# Substitutions in a nanobody against a Halobellus protein

The target is the Halobacterial output domain-containing protein from Halobellus, or possibly one domain of it.

Target sequence: MPISDDEWESGREWTDTERAVAEFLDAVAPRAYAVAELHQLFVDGGTVTVPESDESGLDVVRDEDAEQEFDSDTSRVDVAPMDVTERELRAAANGLRDAEYLDSKAIRTADGFVTHYRRCDCGMF

Starting nanobody, numbered sequentially rather than by an antibody scheme: QLQLVESGGGLVQAGGSMRLSCAASRNFGINYMGWHRQAPGKQRELVAKISSFVIIRADSVKGRFTISRDNTKNTVYLQMNSLKVEDTAVYYCAASLSPRGDTYWGQGTQVTVSS

Computed backbone of the complex, before any changes:
Amino acid sequence: MPISDDEWESGREWTDTERAVAEFLDAVAPRAYAVAELHQLFVDGGTVTVPESDESGLDVVRDEDAEQEFDSDTSRVDVAPMDVTERELRAAANGLRDAEYLDSKAIRTADGFVTHYRRCDCGMF
Amino acid sequence: QLQLVESGGGLVQAGGSMRLSCAASRNFGINYMGWHRQAPGKQRELVAKISSFVIIRADSVKGRFTISRDNTKNTVYLQMNSLKVEDTAVYYCAASLSPRGDTYWGQGTQVTVSS
């Protein structure tokens, strides 16, 4: 049965941390990040360069000087510093995954398998 | 519904500066505000957009254009410095009410950079 308008209006809104994670992963899609990487970026603030090309990401980050005709196909994503802990970010990323806003996978790294999160193209809405 | 009112624009010499402003008729529900531009014969391209936590900008304007937002006035600003002839375009204010979608557009303002 569909929910009533009152039931909808009583729903929980996303936290600032959840919104920040969602906005960032949307902006850098389809790149995936581990919580520790998000934490360093959000605590320090910073800039990530995102290629607009279809190849998923890694042949990507161009140094300036040499490839000026590619500048219309890249973007920079700036993140302001944010007072947030790794625990808060993990909870936010997991909540967004449970809401099907993000996908996640365990990826083999030098430290073992580490969960990475990215924007879900699941069509959830 | 949501209306976007652009101001600024006009003719400027290369190397000059110009500031564009865009005011939204309301602030409820706006996720991103920003600017796109369309030069003659080209597709509309993102220049910059800003949300509560993230700024996105095209690499072609790095170091030259700055976007900022005054939430008390529901207004976004684009400060354009070191203008080049290639920056000549119609600049459109844009606002999105959700991260994935529904974009509202202003009428556009012409920026012409003469050599």

All structures and binding changes here are computational predictions, not measurements.

## S52D

Does the S52D variant gain or lose affinity compared with the template, meaning the best design so far? Neither; predicted affinity is about the same.

In the binder's CDR2 loop, S52 only grazes target E23. Aspartate forms a salt bridge with target R19 but also puts a negative charge beside E23, so attraction and repulsion may cancel. The starting design remains the template.

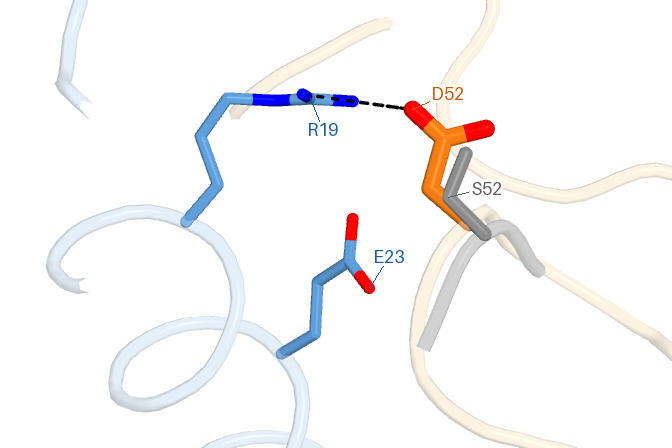
S52D beside target R19 and E23, with the old side chain gray, the new one orange and target residues blue. Here and below, any dashes link polar atoms that lie close in one sampled model; the text goes by what most predictions agree on, which may be fewer bonds.

## N31K/F53H/V54N

Suppose N31K/F53H/V54N is introduced. What happens to binding? It is predicted to weaken greatly.

In the template, binder F53 rests against target helix residues D16, R19 and A20, and its backbone hydrogen-bonds to target E23. Binder V54 lies against target E23 and F24, while N31 in CDR1 brushes E23. The variant cannot be placed reliably. Making two hydrophobic contacts polar is a plausible cause, though no single substitution can be blamed.

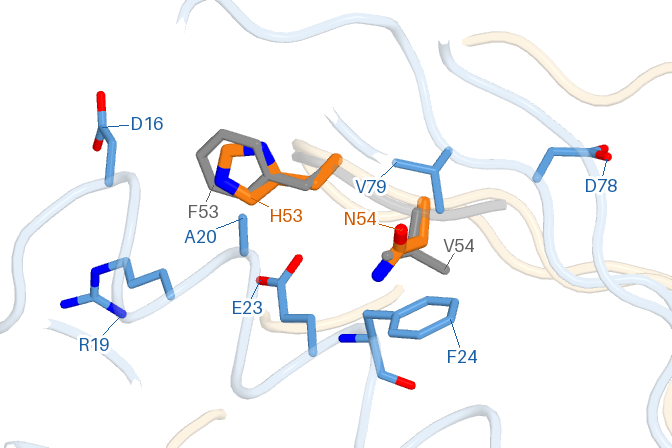
F53H and V54N laid onto the earlier design's pose, near target D16, R19, A20, E23 and F24.

## I55L/R57L/A58Y

Would I55L/R57L/A58Y make the nanobody bind any differently? Yes, far more weakly, according to the prediction.

Binder I55 and R57 form backbone hydrogen bonds with D78 and R76, respectively, on a target strand. R57 also makes a salt bridge to D78, and binder A58 lightly touches target T74 and S75. The variant's placement is uncertain, but losing that bridge or crowding the strand with tyrosine could disturb the pairing.

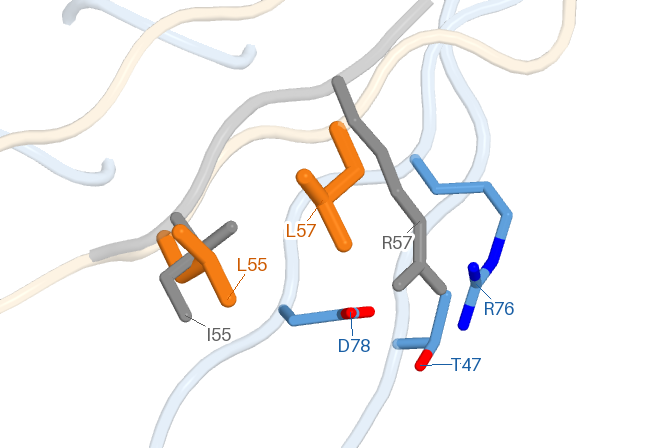
R57L and I55L with target T47, R76 and D78.

## F53V

Does F53V reduce the binder's hold on the target? Yes, the predicted hold is reduced.

Valine is short and branched, and probably cannot cover target D16, R19 and A20 as the phenylalanine ring does. The variant has no dependable bound structure to confirm this.

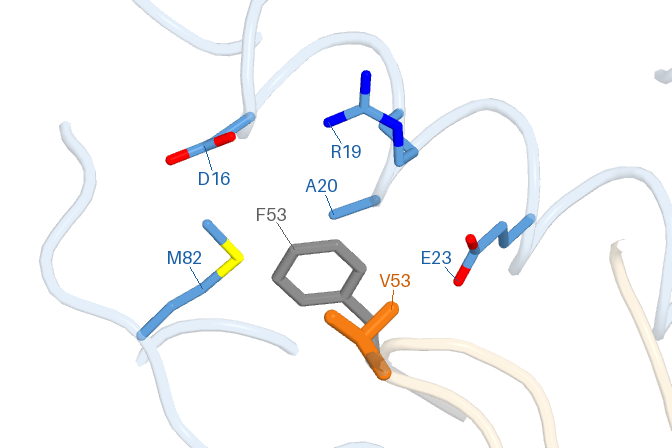
F53V with target D16, R19, A20, E23 and M82.

## S52D/I56V/S98G

Does S52D/I56V/S98G gain or lose affinity? It gains predicted affinity and becomes the template.

Binder D52 again forms a salt bridge with target R19, this time without a close approach to target E23. The smaller V56 keeps contact with target V77 but loses target A27. Position 98 in CDR3 has no steady contact before or after, and binder R100 loses a hydrogen bond to the backbone of target C120. Since S52D alone changes little, the gain seems to need at least one companion substitution, for reasons the contacts leave unclear.

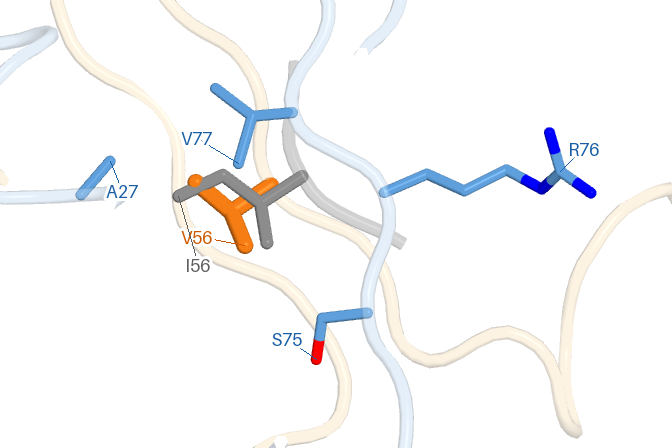
I56V with target A27, S75, R76 and V77.

## F53I

Suppose F53I enters this template. What becomes of binding? It is expected to weaken sharply.

Isoleucine still touches target A20 and gains a backbone hydrogen bond with target A80, but gives up the contacts with D16, R19 and E23. The salt bridge from binder D52 to target R19 also disappears. The flat ring may both cover the helix and keep its neighbor in position.

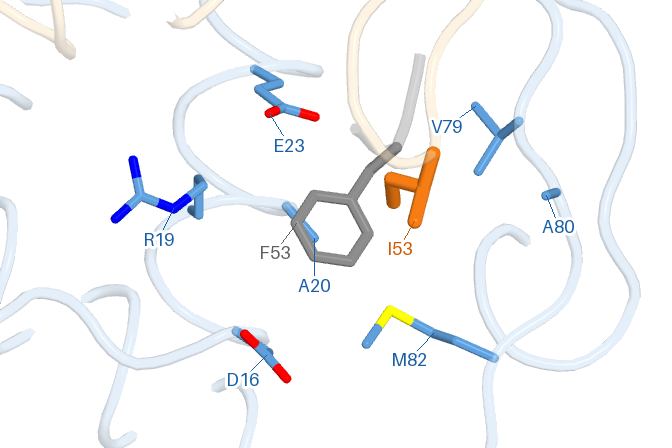
F53I with target D16, R19, A20, E23 and A80.

## P99F

Would the P99F variant bind any differently from the template? Yes, it is predicted to bind more strongly, and P99F is carried forward.

Proline at this CDR3 position touches only target Y101. Phenylalanine keeps that contact and also reaches target A22, D26, L102 and R119. The larger ring likely buries surface between the helix and the Y101 loop that proline leaves uncovered.

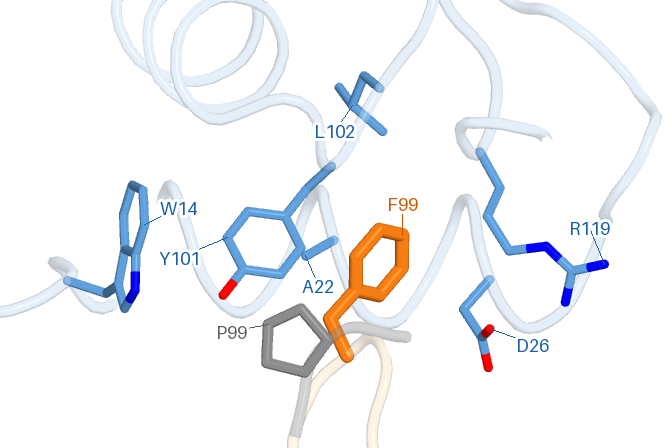
P99F with target W14, A22, D26, Y101, L102 and R119.

## N31L/R100T/D102K

Does N31L/R100T/D102K loosen the binder's hold? Yes, the computed hold is weaker.

Binder L31 sits against target E23, as asparagine does. R100T trades a faint contact with target Y101 for contact with target E9, and binder K102 skims target D6 where aspartate has no steady partner. Binder F28 also gains contact with target E7, and binder Y32 with target E23 and D26. These additions do not explain the loss, but they show that touching more of the target need not help.

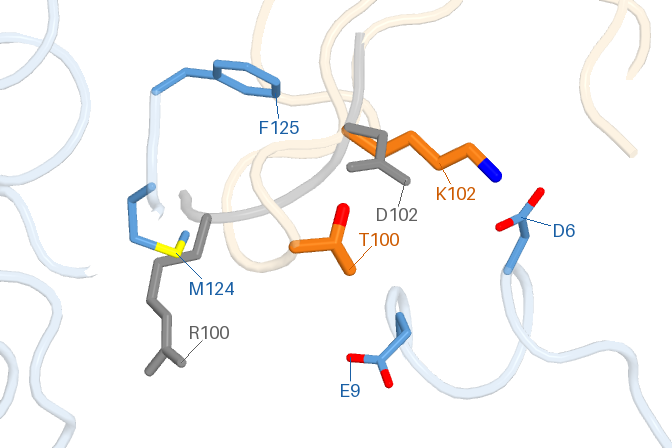
R100T and D102K, with the old binder laid onto the new pose, near target D6, E9, M124 and F125.

## N31L

Does N31L alone gain or lose affinity? Neither; modelled affinity is essentially conserved, and the template stays.

Either side chain lies against target E23. Binder Y32 gains a hydrogen bond to target D26, and binder F53 and F99 settle against E23, without clear benefit. The preceding loss therefore more likely comes from the CDR3 substitutions or from the combination.

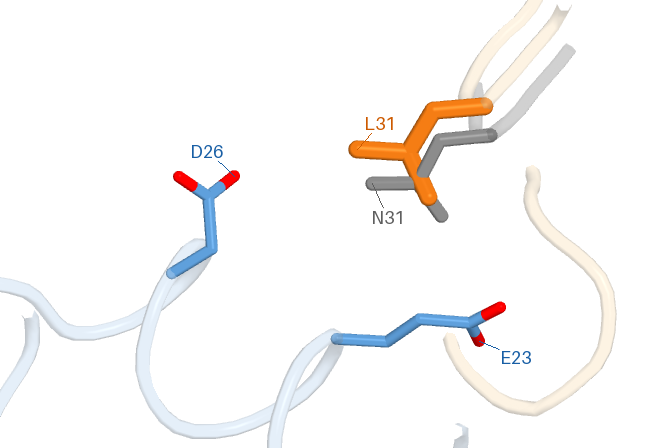
N31L with target E23 and D26.

## R57F

If R57F is introduced, what happens to binding? The prediction is that it weakens.

The backbone hydrogen bond with target R76 survives, but phenylalanine cannot form arginine's salt bridge to target D78. Binder K62 pairs with D78 instead and no longer sits near the like charge of R76, yet this apparently fails to compensate. Position 57 seems to contribute through its charge as well as its backbone.

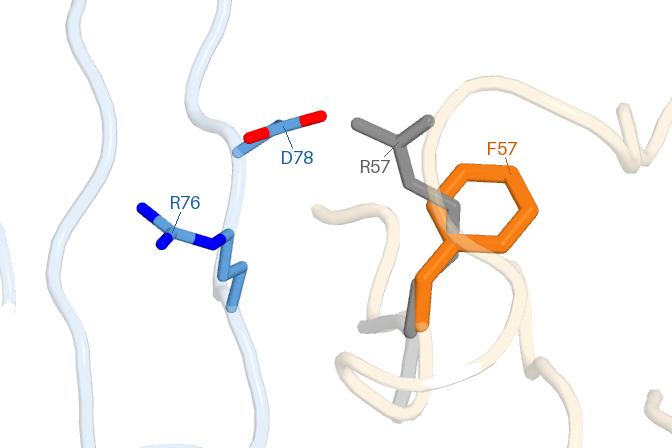
R57F with target R76 and D78.

## F53D

Would F53D change how well the nanobody binds? Yes, predicted binding is far weaker.

No trustworthy bound arrangement emerges. The template's ring covers target D16, R19, A20 and now M82. Aspartate probably forfeits that packing while bringing a negative charge near the target's acidic D16 and E23.

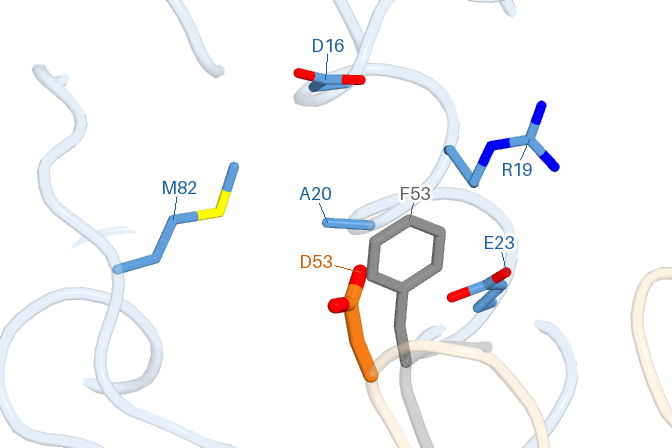
F53D with target D16, R19, A20, E23 and M82.

## F53I with F99 present

Does F53I reduce the hold when the template carries F99? Yes, the modelled hold is greatly reduced.

Isoleucine again keeps target A20 and bonds to the backbone of target A80, while losing D16, R19, E23 and M82. Binder D59 loses its salt bridge to target R76, and binder R57 comes near that same positive residue. New contacts from binder Y32 to target E23 and binder F99 to target L96 evidently cannot replace the ring.

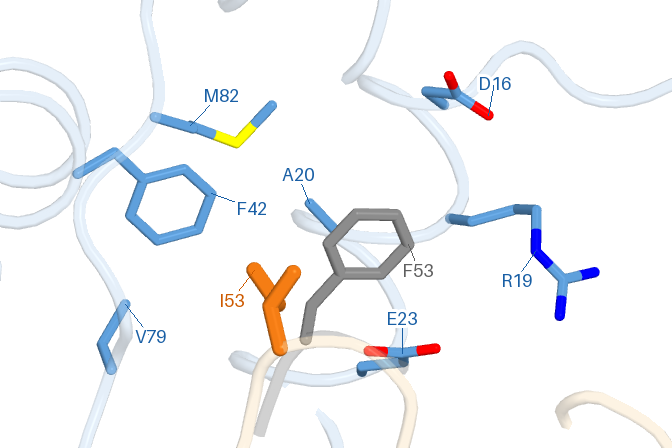
F53I with target D16, R19, A20, E23 and M82.

## N31H

Does the N31H variant gain or lose affinity? Neither; computed affinity hardly moves, so the template keeps N31.

Histidine rests against target E23 just as asparagine does, and binder F53 picks up contact with E23 too. With asparagine, leucine and histidine faring alike, this contact appears to depend little on side-chain chemistry.

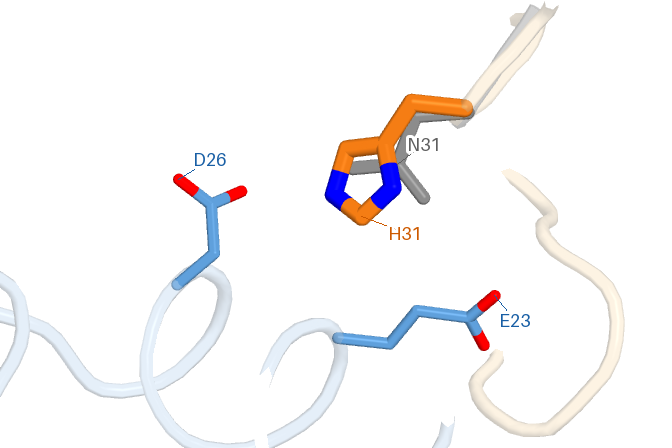
N31H with target E23 and D26.

## N31L/F53Y/R100T

Suppose the binder receives N31L/F53Y/R100T. How does binding respond? It is expected to weaken.

Binder L31 stays against target E23. Y53 retains phenylalanine's contacts, adding packing against E23 and a backbone hydrogen bond with target A80. R100T exchanges a light touch on target Y101 for contact with target M124. The contacts offer no clear cause. R100T now appears in two losing variants, which makes it a suspect, but a cost from tyrosine's hydroxyl cannot be excluded.

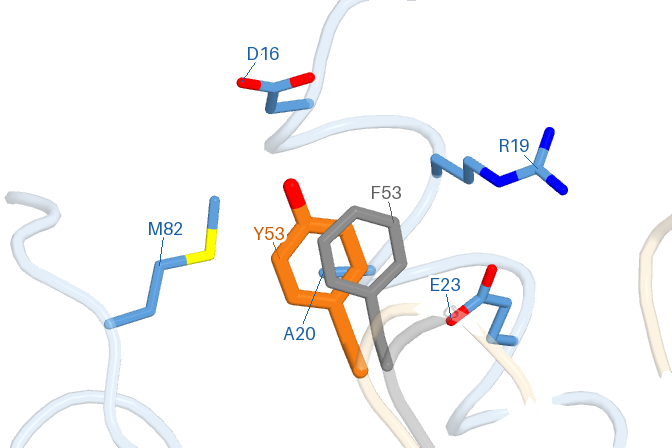
F53Y with target D16, R19, A20, E23 and M82.

## Y32F

Would Y32F leave the nanobody binding any differently? Yes, predicted binding is stronger, and this variant becomes the template.

In CDR1, Y32 hydrogen-bonds to the backbone of target E23. Phenylalanine, lacking the hydroxyl, lies against E23 instead, and binder F99 gains contact with target L96. Giving up the hydrogen bond may let both rings seat more snugly.

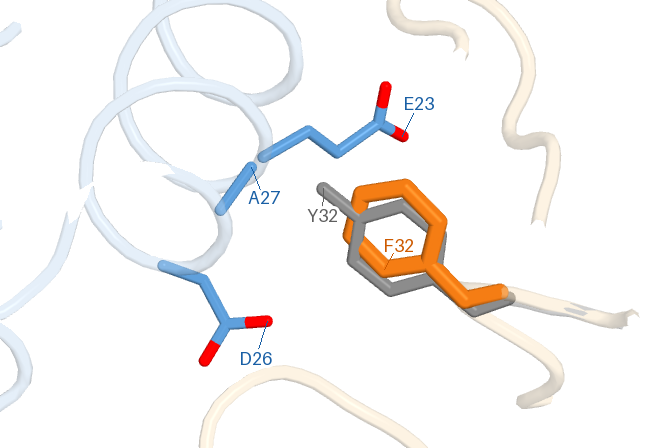
Y32F with target E23, D26 and A27.

## N31R/K49H/I55V

Does N31R/K49H/I55V lessen the binder's grip? Yes, the predicted grip is weaker.

Binder N31 only brushes target E23 and D26 in this template, and arginine keeps just the touch on E23. K49H removes another faint contact with D26, while binder V55 preserves the backbone bond to target D78. Losing lysine's charge near D26 or trimming isoleucine might matter, but such small contact changes do not settle the cause.

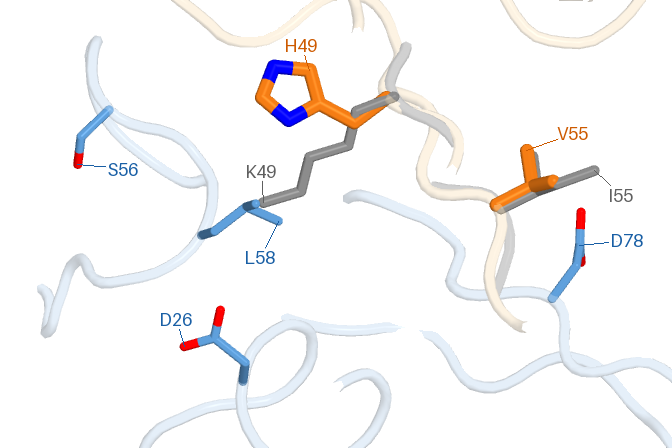
I55V and K49H with target D26, S56, L58 and D78.

## The resulting design

The best design overall carries Y32F/S52D/I56V/S98G/P99F. It is predicted to bind far better than the starting nanobody, and its interface is modelled with confidence.

Final sequence: QLQLVESGGGLVQAGGSMRLSCAASRNFGINFMGWHRQAPGKQRELVAKISDFVIVRADSVKGRFTISRDNTKNTVYLQMNSLKVEDTAVYYCAASLGFRGDTYWGQGTQVTVSS

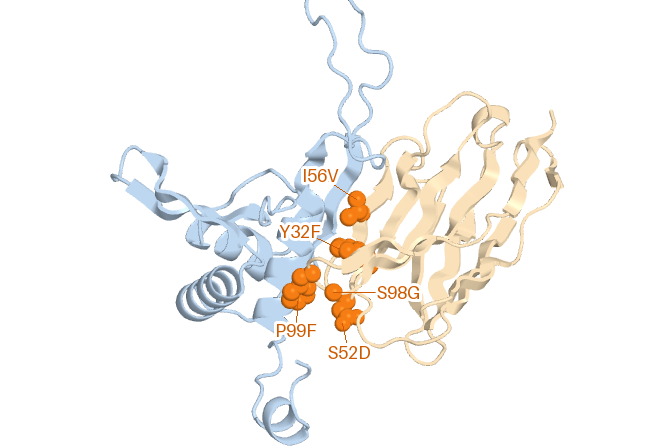
The whole final complex, with the target pale blue, the binder pale orange and side chains that differ from the start shown as orange spheres.

## What this target wants from a binder

The predictions favor nonpolar rings against the target helix spanning D16 to A27. Binder F53 covers target D16, R19, A20, E23 and nearby M82, and binder F32 meets E23. Binder F99 lies among target W14, R19, A22, L96 and Y101. Alongside them, binder S51 hydrogen-bonds to E23, and the hydrophobic V54 touches target E23 and F24.

They also favor backbone pairing of binder I55, R57 and D59 with target D78, R76 and T74, supported by complementary charges: binder R57 to target D78, and binder D59 to target R76. Binder V56 against target V77, D52 facing target R19, and G98 are supported as a group rather than individually.

The predictions argue against branched aliphatic or acidic residues at binder position 53 and against removing the positive charge at 57. Replacing binder V54 or R100 calls for caution, though that evidence comes only from combined substitutions. Binder position 31 accepts leucine or histidine, but neither brings a predicted gain.